Target, a DUF5659 domain-containing protein from Hymenobacter: MSAFYQPTAELLLALGFTRFASPPRQARFSRPSACGLETIVLYDDGELTLLENVDSQLLYSFQGRLASEAEFRVLLRQVNWAAEG

Starting antibody Fv: VH: DVQLQESGPSLVKPSQTLSLTCSVTGDSISGKFWSWIRKFPGNRLEYMGYVYDEETTFYNPSLKSRISITRDTSKNQYYLDLNSVTTEDTATYYCANSSLEYWGQGTLVTVSA VL: DIVLTQSPATLSVTPGNSVSLSCRASQSVDFFLHWYQQKSHESPRLLIKYTAIRQSGIPSRFSGSGSGTDFTLSINSVETEDFGMYFCQQGLNDHLTFGGGTKLEIK

The two are predicted to dock like this:
């Protein structure tokens, strides 16, 4: 089994995310962002989906697998840039 | 890349058990969720359920007394058993991964006397 | 059960024109709404995930929008390869449900 990076619930909580209801094959987290709401969905196969929504309009999205926490933090910076622009 | 392929009989008599196999290649089935879906004549799709392991399954409530989804990690396969079938169970059966991104080719199963 | 109602049942269009396909949920599914295309004798193909995320290999003429109970799949400048069935699917919980489908056919 390939070892893809996924952020832990502890890290996400520390970054201001709150976990919300999900089916067992997923874990779902959201937090307020500069302009809207950021949502992360973690899947059982290592895939991560990140959404940035403003008033239910999708502003930015990412879907893929990450190799490291550093890549995850780059992703979060890209979302913040898009939300501020 | 994950590939899925259904296999099993194409014709089943009423009251018998419909048994299908999904063979998975390109990934291990262990530690992941695996699904069955069916498509009736007339293009209606129905999610049947998933298996993760012997204690972690979901079955569509409309099927719960008749359905069993199991797996064999040594063969990298998972299985659908649908008991007491009727002609209303005639459908194309698909296996798929948990996110329903990768689907098998589908296998038509006809229930007829 | 969360019922997804797709309309219209059939949509006839001349290639090059744009269309919108509707999916309405009986209760809120937030943004956990996905779109599939299925052509004759093929397996369903995932087009759009989470209302608006176009999947890899899906042409940019496909887009999704909506939230809660009302969702739309838009196809800009329909091409001949786009004809077939389109299904919405909600994934809010373990009991996944599909809409009844919209058939996109040549006018």
């Amino acid at each position: 089994m390939s070892a893809f990076y996924q952020p832990t619930a502890e890290l996400l909580l520390a970054l201001g995310f709150t976990r919300f209801a999900s089916p067992p094959r997923q874990a779902r987290f959201s937090r307020p962002s500069a302009c809207g709401l950021e949502t992360i969905v973690l899947y059982d196969d290592g895939e991560l989906t990140l959404l940035e929504n403003v008033d239910s309009q999708l502003l930015y999205s990412f879907q893929g697998r990450l190799a490291s926490e550093a890549e995850f933090r780059v992703l979060l910076r890209q979302v913040n840039w898009a939300a501020e622009g | 890349d994950v590939q899925l392929q259904e296999s099993g009989p194409s014709l089943v008599k009423p009251s018998q058990t419909l048994s299908l196999t999904c063979s998975v290649t390109g990934d291990s089935i262990s530690g992941k969720f695996w699904s069955w879906i069916r498509k009736f004549p007339g293009n209606r799709l129905e999610y049947m359920g998933y298996v993760y392991d012997e204690e972690t399954t979901f079955y569509n409530p409309s099927l719960k007394s008749r359905i069993s989804i199991t797996r064999d990690t040594s063969k990298n396969q998972y299985y659908l058993d649908l008991n007491s079938v009727t002609t209303e169970d005639t459908a194309t059966y698909y296996c798929a991964n948990s996110s329903l991104e990768y689907w098998g080719q589908g296998t038509l199963v006809t229930v007829s006397a | 059960d969360i019922v997804l109602t797709q309309s219209p049942a059939t949509l006839s269009v001349t290639p090059g024109n744009s269309v919108s396909l509707s999916c309405r949920a009986s209760q809120s599914v937030d943004f956990f709404l996905h779109w599939y295309q299925q052509k004759s004798h093929e397996s369903p193909r995932l087009l759009i995930k989470y209302t608006a995320i176009r999947q890899s290999g899906i042409p940019s003429r496909f887009s999704g929008s909506g939230s809660g109970t009302d969702f739309t799949l838009s196809i800009n400048s329909v091409e001949t390869e786009d004809f077939g069935m389109y299904f919405c699917q909600q994934g809010l919980n373990d009991h996944l449900t599909f809409g009844g489908g919209t058939k996109l056919e040549i006018k």

The site spanned a face of the target's strands, including Arg28, Thr39, Val41, Tyr43, Glu47, Thr49 and Leu51, and nearby loops carrying Phe20, Pro23, Pro24, Arg25, Asp44 and Asp45. All structures and effects on binding were computed, not measured. Each mutant was built on and compared with the reference, the best design up to that point. Numbering runs sequentially along each chain, and antibody residues are marked heavy-chain or light-chain.

## Mutant 1: light-chain N93K

Light-chain Asn93, in CDR-L3, only grazed the target's Pro23 and Arg25. In simulations of the complex, the N93K mutant was predicted to bind far less favorably than the reference. It could not be placed reliably on the target. Lysine may have brought an unwelcome positive charge close to Arg25, or disturbed the loop's shape.

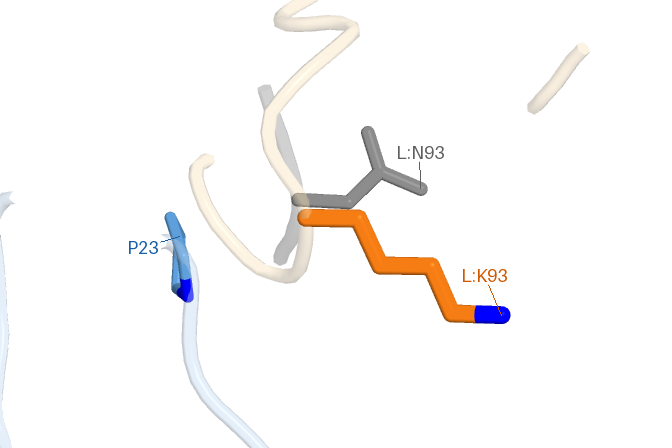
Light-chain N93K near target Pro23, with the old side chain in gray, the new one in orange and the target in blue. Each close-up shows one of several predicted models, with close polar atoms joined by dashes; the description keeps to bonds found in a majority of the models.

## Mutant 2: light-chain Y50D

Light-chain Tyr50, in CDR-L2, lay against the target's Val41, Tyr43, Thr49 and Leu51 and hydrogen-bonded to Tyr43. Predicted affinity following Y50D fell far below that of the reference. No dependable binding geometry emerged. Aspartate is short and charged, probably a poor match for this largely uncharged patch.

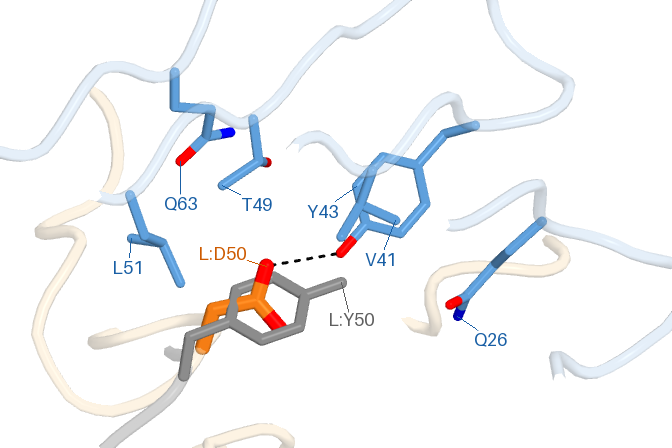
Light-chain Y50D with target Val41, Tyr43, Thr49 and Leu51.

## Mutant 3: light-chain L92V

Light-chain Leu92, in CDR-L3, made a backbone hydrogen bond to the target's Arg28. The L92V edit was predicted to destabilize the complex greatly. The mutant's placement was uncertain, and the contacts did not explain the loss, since valine offers the same backbone groups.

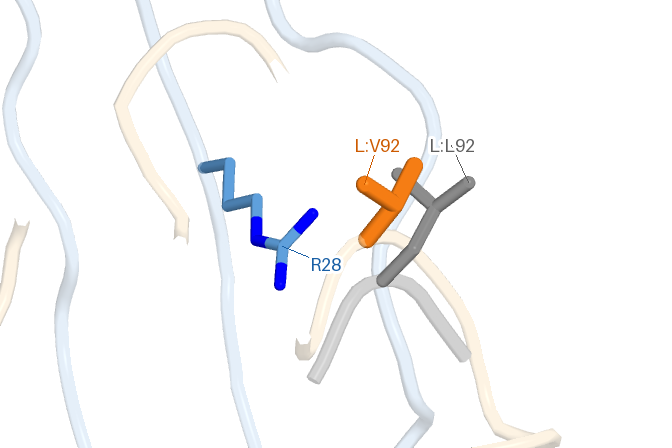
Light-chain L92V beside target Arg28.

## Mutant 4: light-chain F31Q

Light-chain Phe31, in CDR-L1, rested on the target's Thr39 and Leu51. The F31Q mutant was computed to bind much less favorably than the reference. Its position on the target was unresolved. A flexible, polar glutamine presumably could not cover these side chains as the flat, nonpolar ring had.

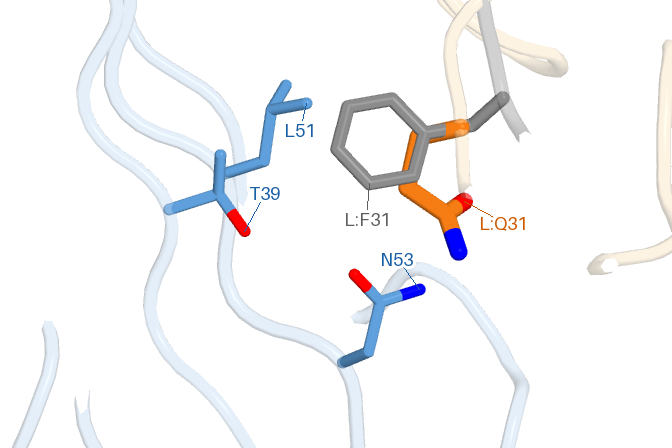
Light-chain F31Q with target Thr39, Leu51 and Asn53.

## Mutant 5: light-chain F31I

The F31I edit replaced the same ring over the target's Thr39 and Leu51 with a branched hydrocarbon. Computed affinity decreased sharply relative to the reference. Again no trustworthy complex was obtained. Hydrophobicity alone seemed insufficient here, suggesting that the ring's reach or flatness mattered.

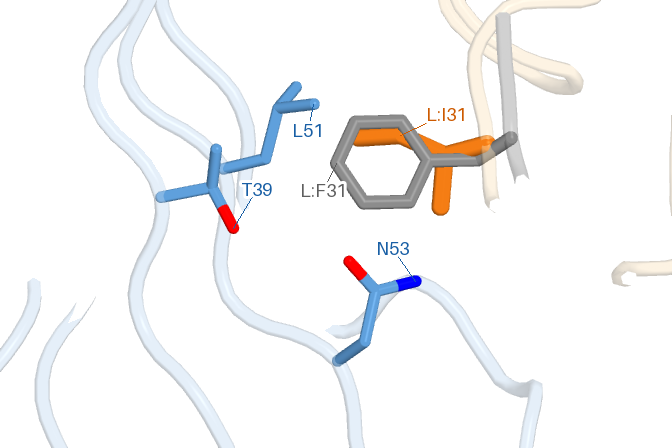
Light-chain F31I with target Thr39, Leu51 and Asn53.

## Mutant 6: light-chain Y50Q and L92I

This mutant combined Y50Q, at the tyrosine covering the target's Val41, Tyr43, Thr49 and Leu51, with L92I, at the residue whose backbone bonded to Arg28. The pair was predicted to stabilize the complex, and the mutant became the reference.

Light-chain Gln50 hydrogen-bonded to both Tyr43 and Thr49 and lay against the latter, while light-chain Ile92 kept the Arg28 bond. Light-chain Phe32 gained contact with the target's Val41, and heavy-chain Tyr50 with Arg25. Conversely, heavy-chain Ser98 lost its hydrogen bond to Asp44, light-chain Ile53 left Ser61, and heavy-chain Glu101 neared the like-charged Asp45. A neutral amide, longer than aspartate, plausibly suited the two target hydroxyls, but neither edit was tested alone.

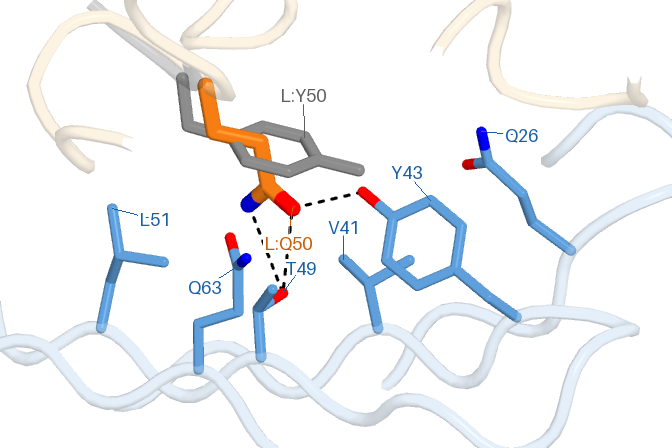
Light-chain Y50Q with target Val41, Tyr43, Thr49 and Leu51.

## Mutant 7: light-chain K49T

Light-chain Lys49, a framework residue, leaned on the target's Tyr43 and formed a salt bridge with Glu47. The K49T mutant was predicted to bind far less favorably than the reference. It had no well-defined placement. Threonine lacks both the length and the charge for that bridge, a likely cause of the loss.

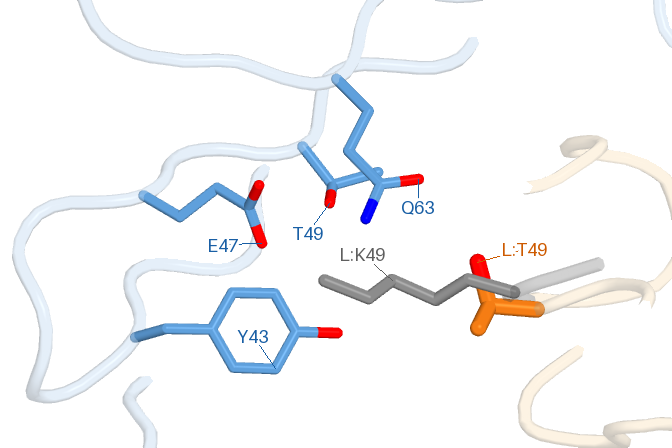
Light-chain K49T with target Tyr43, Glu47, Thr49 and Gln63.

## Mutant 8: heavy-chain S98D and light-chain N93S

Heavy-chain Ser98, in CDR-H3, made a backbone hydrogen bond to the target's Arg25 in the reference, while light-chain Asn93 brushed Pro23 and Arg25. With S98D and N93S together, predicted affinity dropped steeply. The complex could not be modelled with confidence. The new aspartate may have been repelled by the target's nearby Asp44, although either edit could have been responsible.

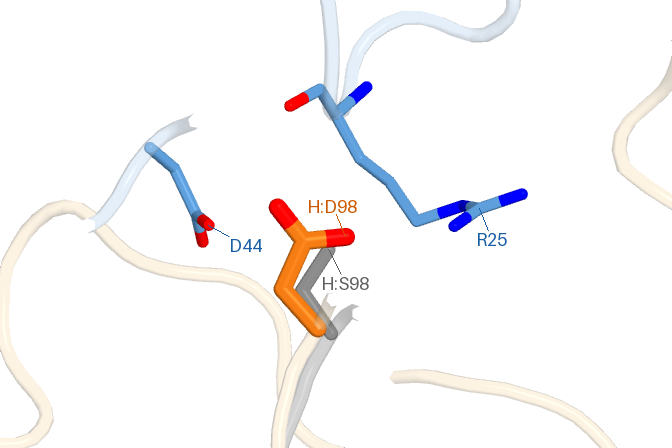
Heavy-chain S98D, laid onto the reference's pose, with target Arg25 and Asp44.

## Mutant 9: light-chain F32Y

Light-chain Phe32, in CDR-L1, nestled against the target's Phe20, Arg28 and Val41. The F32Y edit destabilized the modelled complex relative to the reference. Tyrosine retained the contacts with Arg28 and Val41 but lost Phe20. Its hydroxyl probably fitted poorly among these partly nonpolar neighbors.

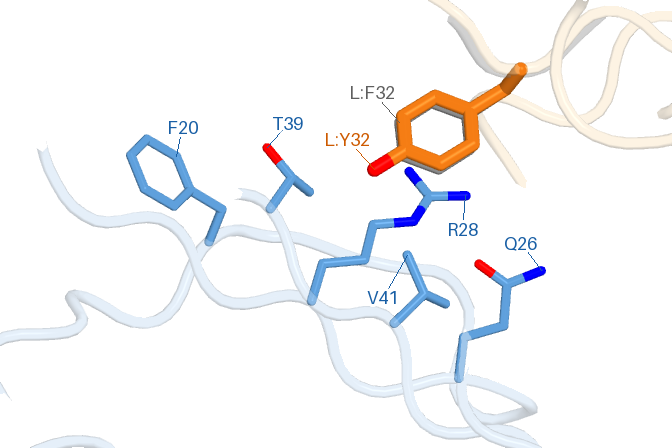
Light-chain F32Y with target Phe20, Arg28 and Val41.

## Mutant 10: heavy-chain K32R

Heavy-chain Lys32, in CDR-H1, touched the target's Asp44 in the reference. The K32R mutant was predicted to bind more favorably and took over as the reference. Arginine lay against Asp45 instead. Its broad, positively charged tip may have suited this acidic loop better, but no salt bridge appeared, so the contacts explained little of the gain.

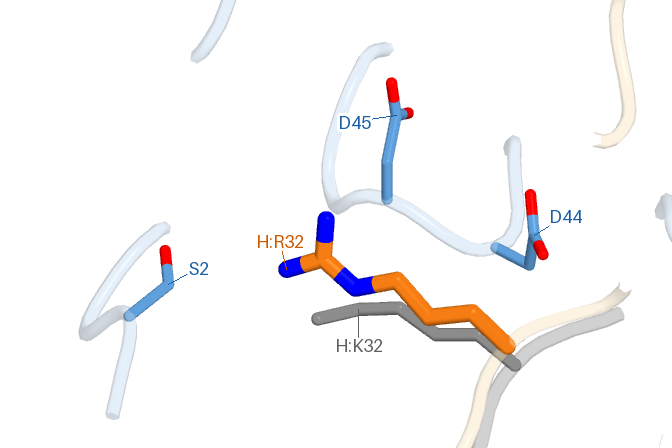
Heavy-chain K32R with target Asp44 and Asp45.

## Mutant 11: light-chain F32Y

The F32Y edit was repeated with heavy-chain Arg32 in place, where light-chain Phe32 still met the target's Phe20, Arg28 and Val41. Predicted affinity decreased against the new reference. The Phe20 contact vanished again, although light-chain Ile53 regained Ser61. The same result in two backgrounds supported a preference for the unsubstituted ring.

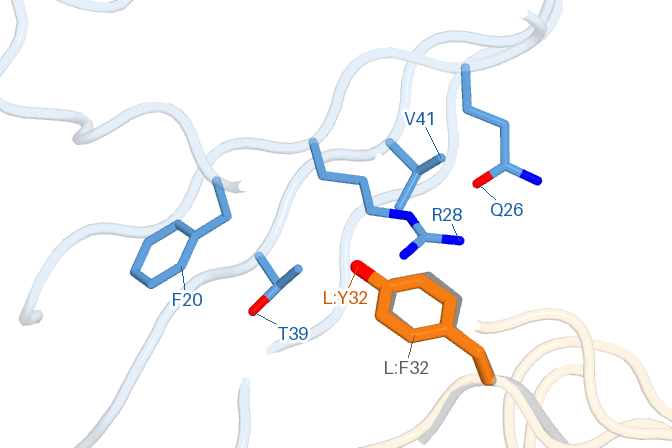
Light-chain F32Y with target Phe20, Arg28, Thr39 and Val41.

## Mutant 12: light-chain F31E

The F31E edit put an acid in place of light-chain Phe31, which still covered the target's Thr39 and Leu51. It was computed to destabilize the complex severely. No reliable arrangement was found. Burying a charge there would be costly, but given the glutamine and isoleucine results, losing the ring may have been enough.

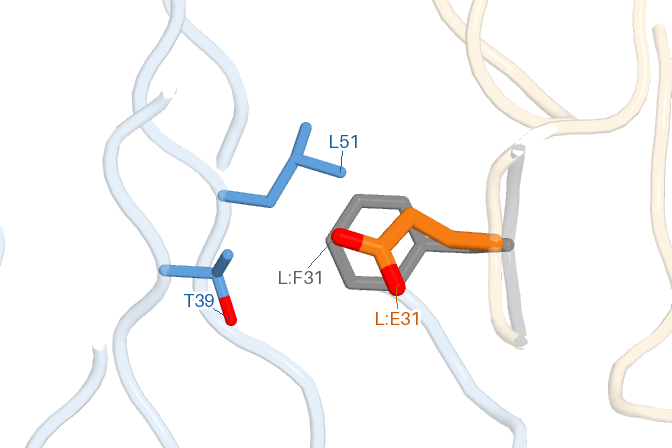
Light-chain F31E, laid onto the reference's pose, with target Thr39 and Leu51.

## Mutant 13: light-chain A52W

Light-chain Ala52, in CDR-L2, contacted only the target's Leu58. In simulations, the A52W mutant was predicted to bind far more favorably than the reference, which it then replaced.

Tryptophan kept Leu58 and also reached the target's Leu51, Asn53 and Ser56. Light-chain Ile53 exchanged its Leu51 contact for Ser61, and light-chain Asp94 gained one with Pro23. The large indole probably covered surface that alanine had left open, including more of the hydrophobic patch formed by the two leucines.

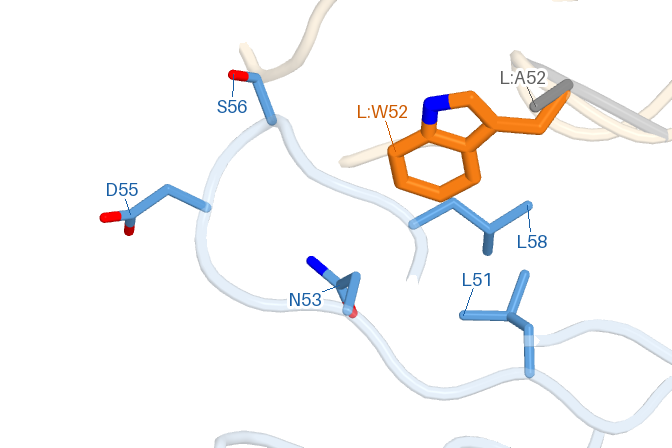
Light-chain A52W with target Leu51, Asn53, Ser56 and Leu58.

## Mutant 14: light-chain N93W and D94W

In the reference, light-chain Asn93 made a backbone hydrogen bond to the target's Arg25, and light-chain Asp94 touched Pro23 and formed a salt bridge with Arg25. Following N93W and D94W, expected affinity decreased greatly. The antibody's position became uncertain. The pair removed the acid needed for the bridge and may have crowded CDR-L3, but the two effects could not be separated.

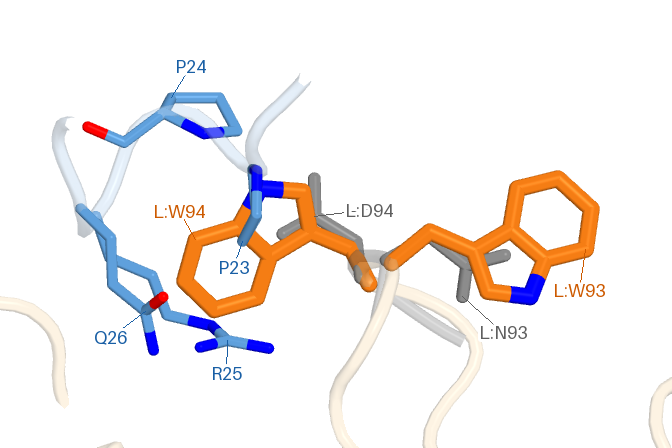
Light-chain N93W and D94W, laid onto the reference's pose, with target Pro23, Pro24 and Arg25.

## Mutant 15: heavy-chain F33R

Heavy-chain Phe33, in CDR-H1, sat against the target's Pro24, Arg25 and Asp44, with a backbone hydrogen bond to Asp44. The F33R edit was predicted to destabilize the complex strongly.

Arginine formed a salt bridge with Asp44 and still touched Arg25, but the Pro24 contact and backbone bond were gone. Heavy-chain Ser99 lost the target's Tyr43, light-chain Asn93 lost its Arg25 bond, and light-chain Asp94 shifted from Pro23 to Pro24. The new bridge apparently could not make up for losing the ring and placing a positive charge beside Arg25.

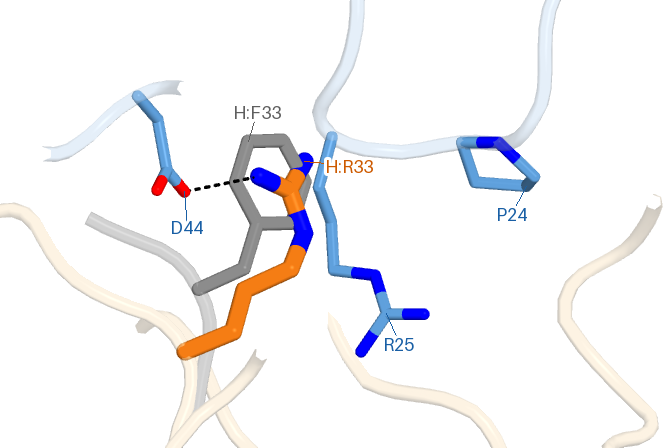
Heavy-chain F33R with target Pro24, Arg25 and Asp44.

## Mutant 16: heavy-chain R32K and S99Y

Heavy-chain Arg32 touched the target's Asp45, and heavy-chain Ser99, in CDR-H3, touched Tyr43. The mutant carrying R32K and S99Y was computed to bind less favorably than the reference.

Both new residues kept those partners. Heavy-chain Ser98 regained its hydrogen bond to Asp44, while light-chain Asn93 lost its bond to Arg25. Undoing the earlier arginine gain could have accounted for the decline, leaving the tyrosine's own effect unknown.

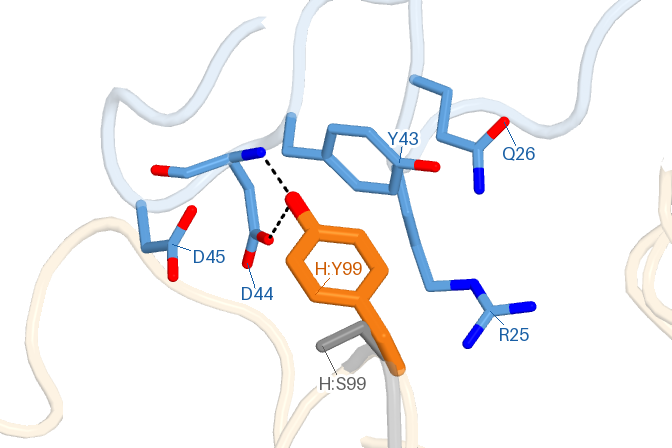
Heavy-chain S99Y with target Arg25, Tyr43, Asp44 and Asp45.

## Final design

The best design overall was mutant 13, carrying heavy-chain K32R and light-chain Y50Q, A52W and L92I. Its interface was modelled with confidence, and it was predicted to bind far better than the starting Fv.

Final sequence: VH: DVQLQESGPSLVKPSQTLSLTCSVTGDSISGRFWSWIRKFPGNRLEYMGYVYDEETTFYNPSLKSRISITRDTSKNQYYLDLNSVTTEDTATYYCANSSLEYWGQGTLVTVSA VL: DIVLTQSPATLSVTPGNSVSLSCRASQSVDFFLHWYQQKSHESPRLLIKQTWIRQSGIPSRFSGSGSGTDFTLSINSVETEDFGMYFCQQGINDHLTFGGGTKLEIK

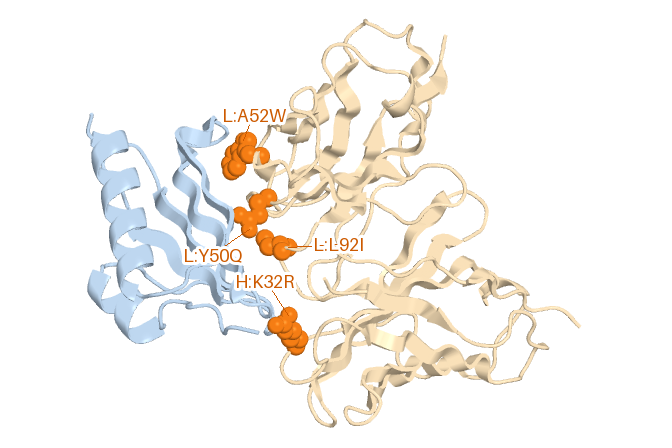
The final complex, with the target in pale blue, the antibody in pale orange and side chains that differ from the start as orange spheres.

## What the predictions favored

On the target's strands, the predictions favored aromatic cover: light-chain Phe31 over Thr39 and Leu51, light-chain Phe32 against Phe20, Arg28 and Val41, and light-chain Trp52 across Leu51, Asn53, Ser56 and Leu58. They also favored light-chain Lys49 opposite Glu47. Light-chain Gln50, bonding to Tyr43 and Thr49, and light-chain Ile92, with its backbone on Arg28, were supported only as a pair.

At the target's loops, they favored heavy-chain Phe33 against Pro24, Arg25 and Asp44, and heavy-chain Arg32 beside Asp45. Light-chain Asn93 and Asp94 appeared worth keeping near Arg25, although the aspartate was never changed alone.

The predictions argued against replacing any of those three phenylalanines, even for a new salt bridge or just an added hydroxyl. They also disfavored light-chain Thr49, Asp50, Val92 and Lys93, and paired tryptophans in CDR-L3. Added bulk helped most clearly where a small residue stood beside open, partly hydrophobic target surface.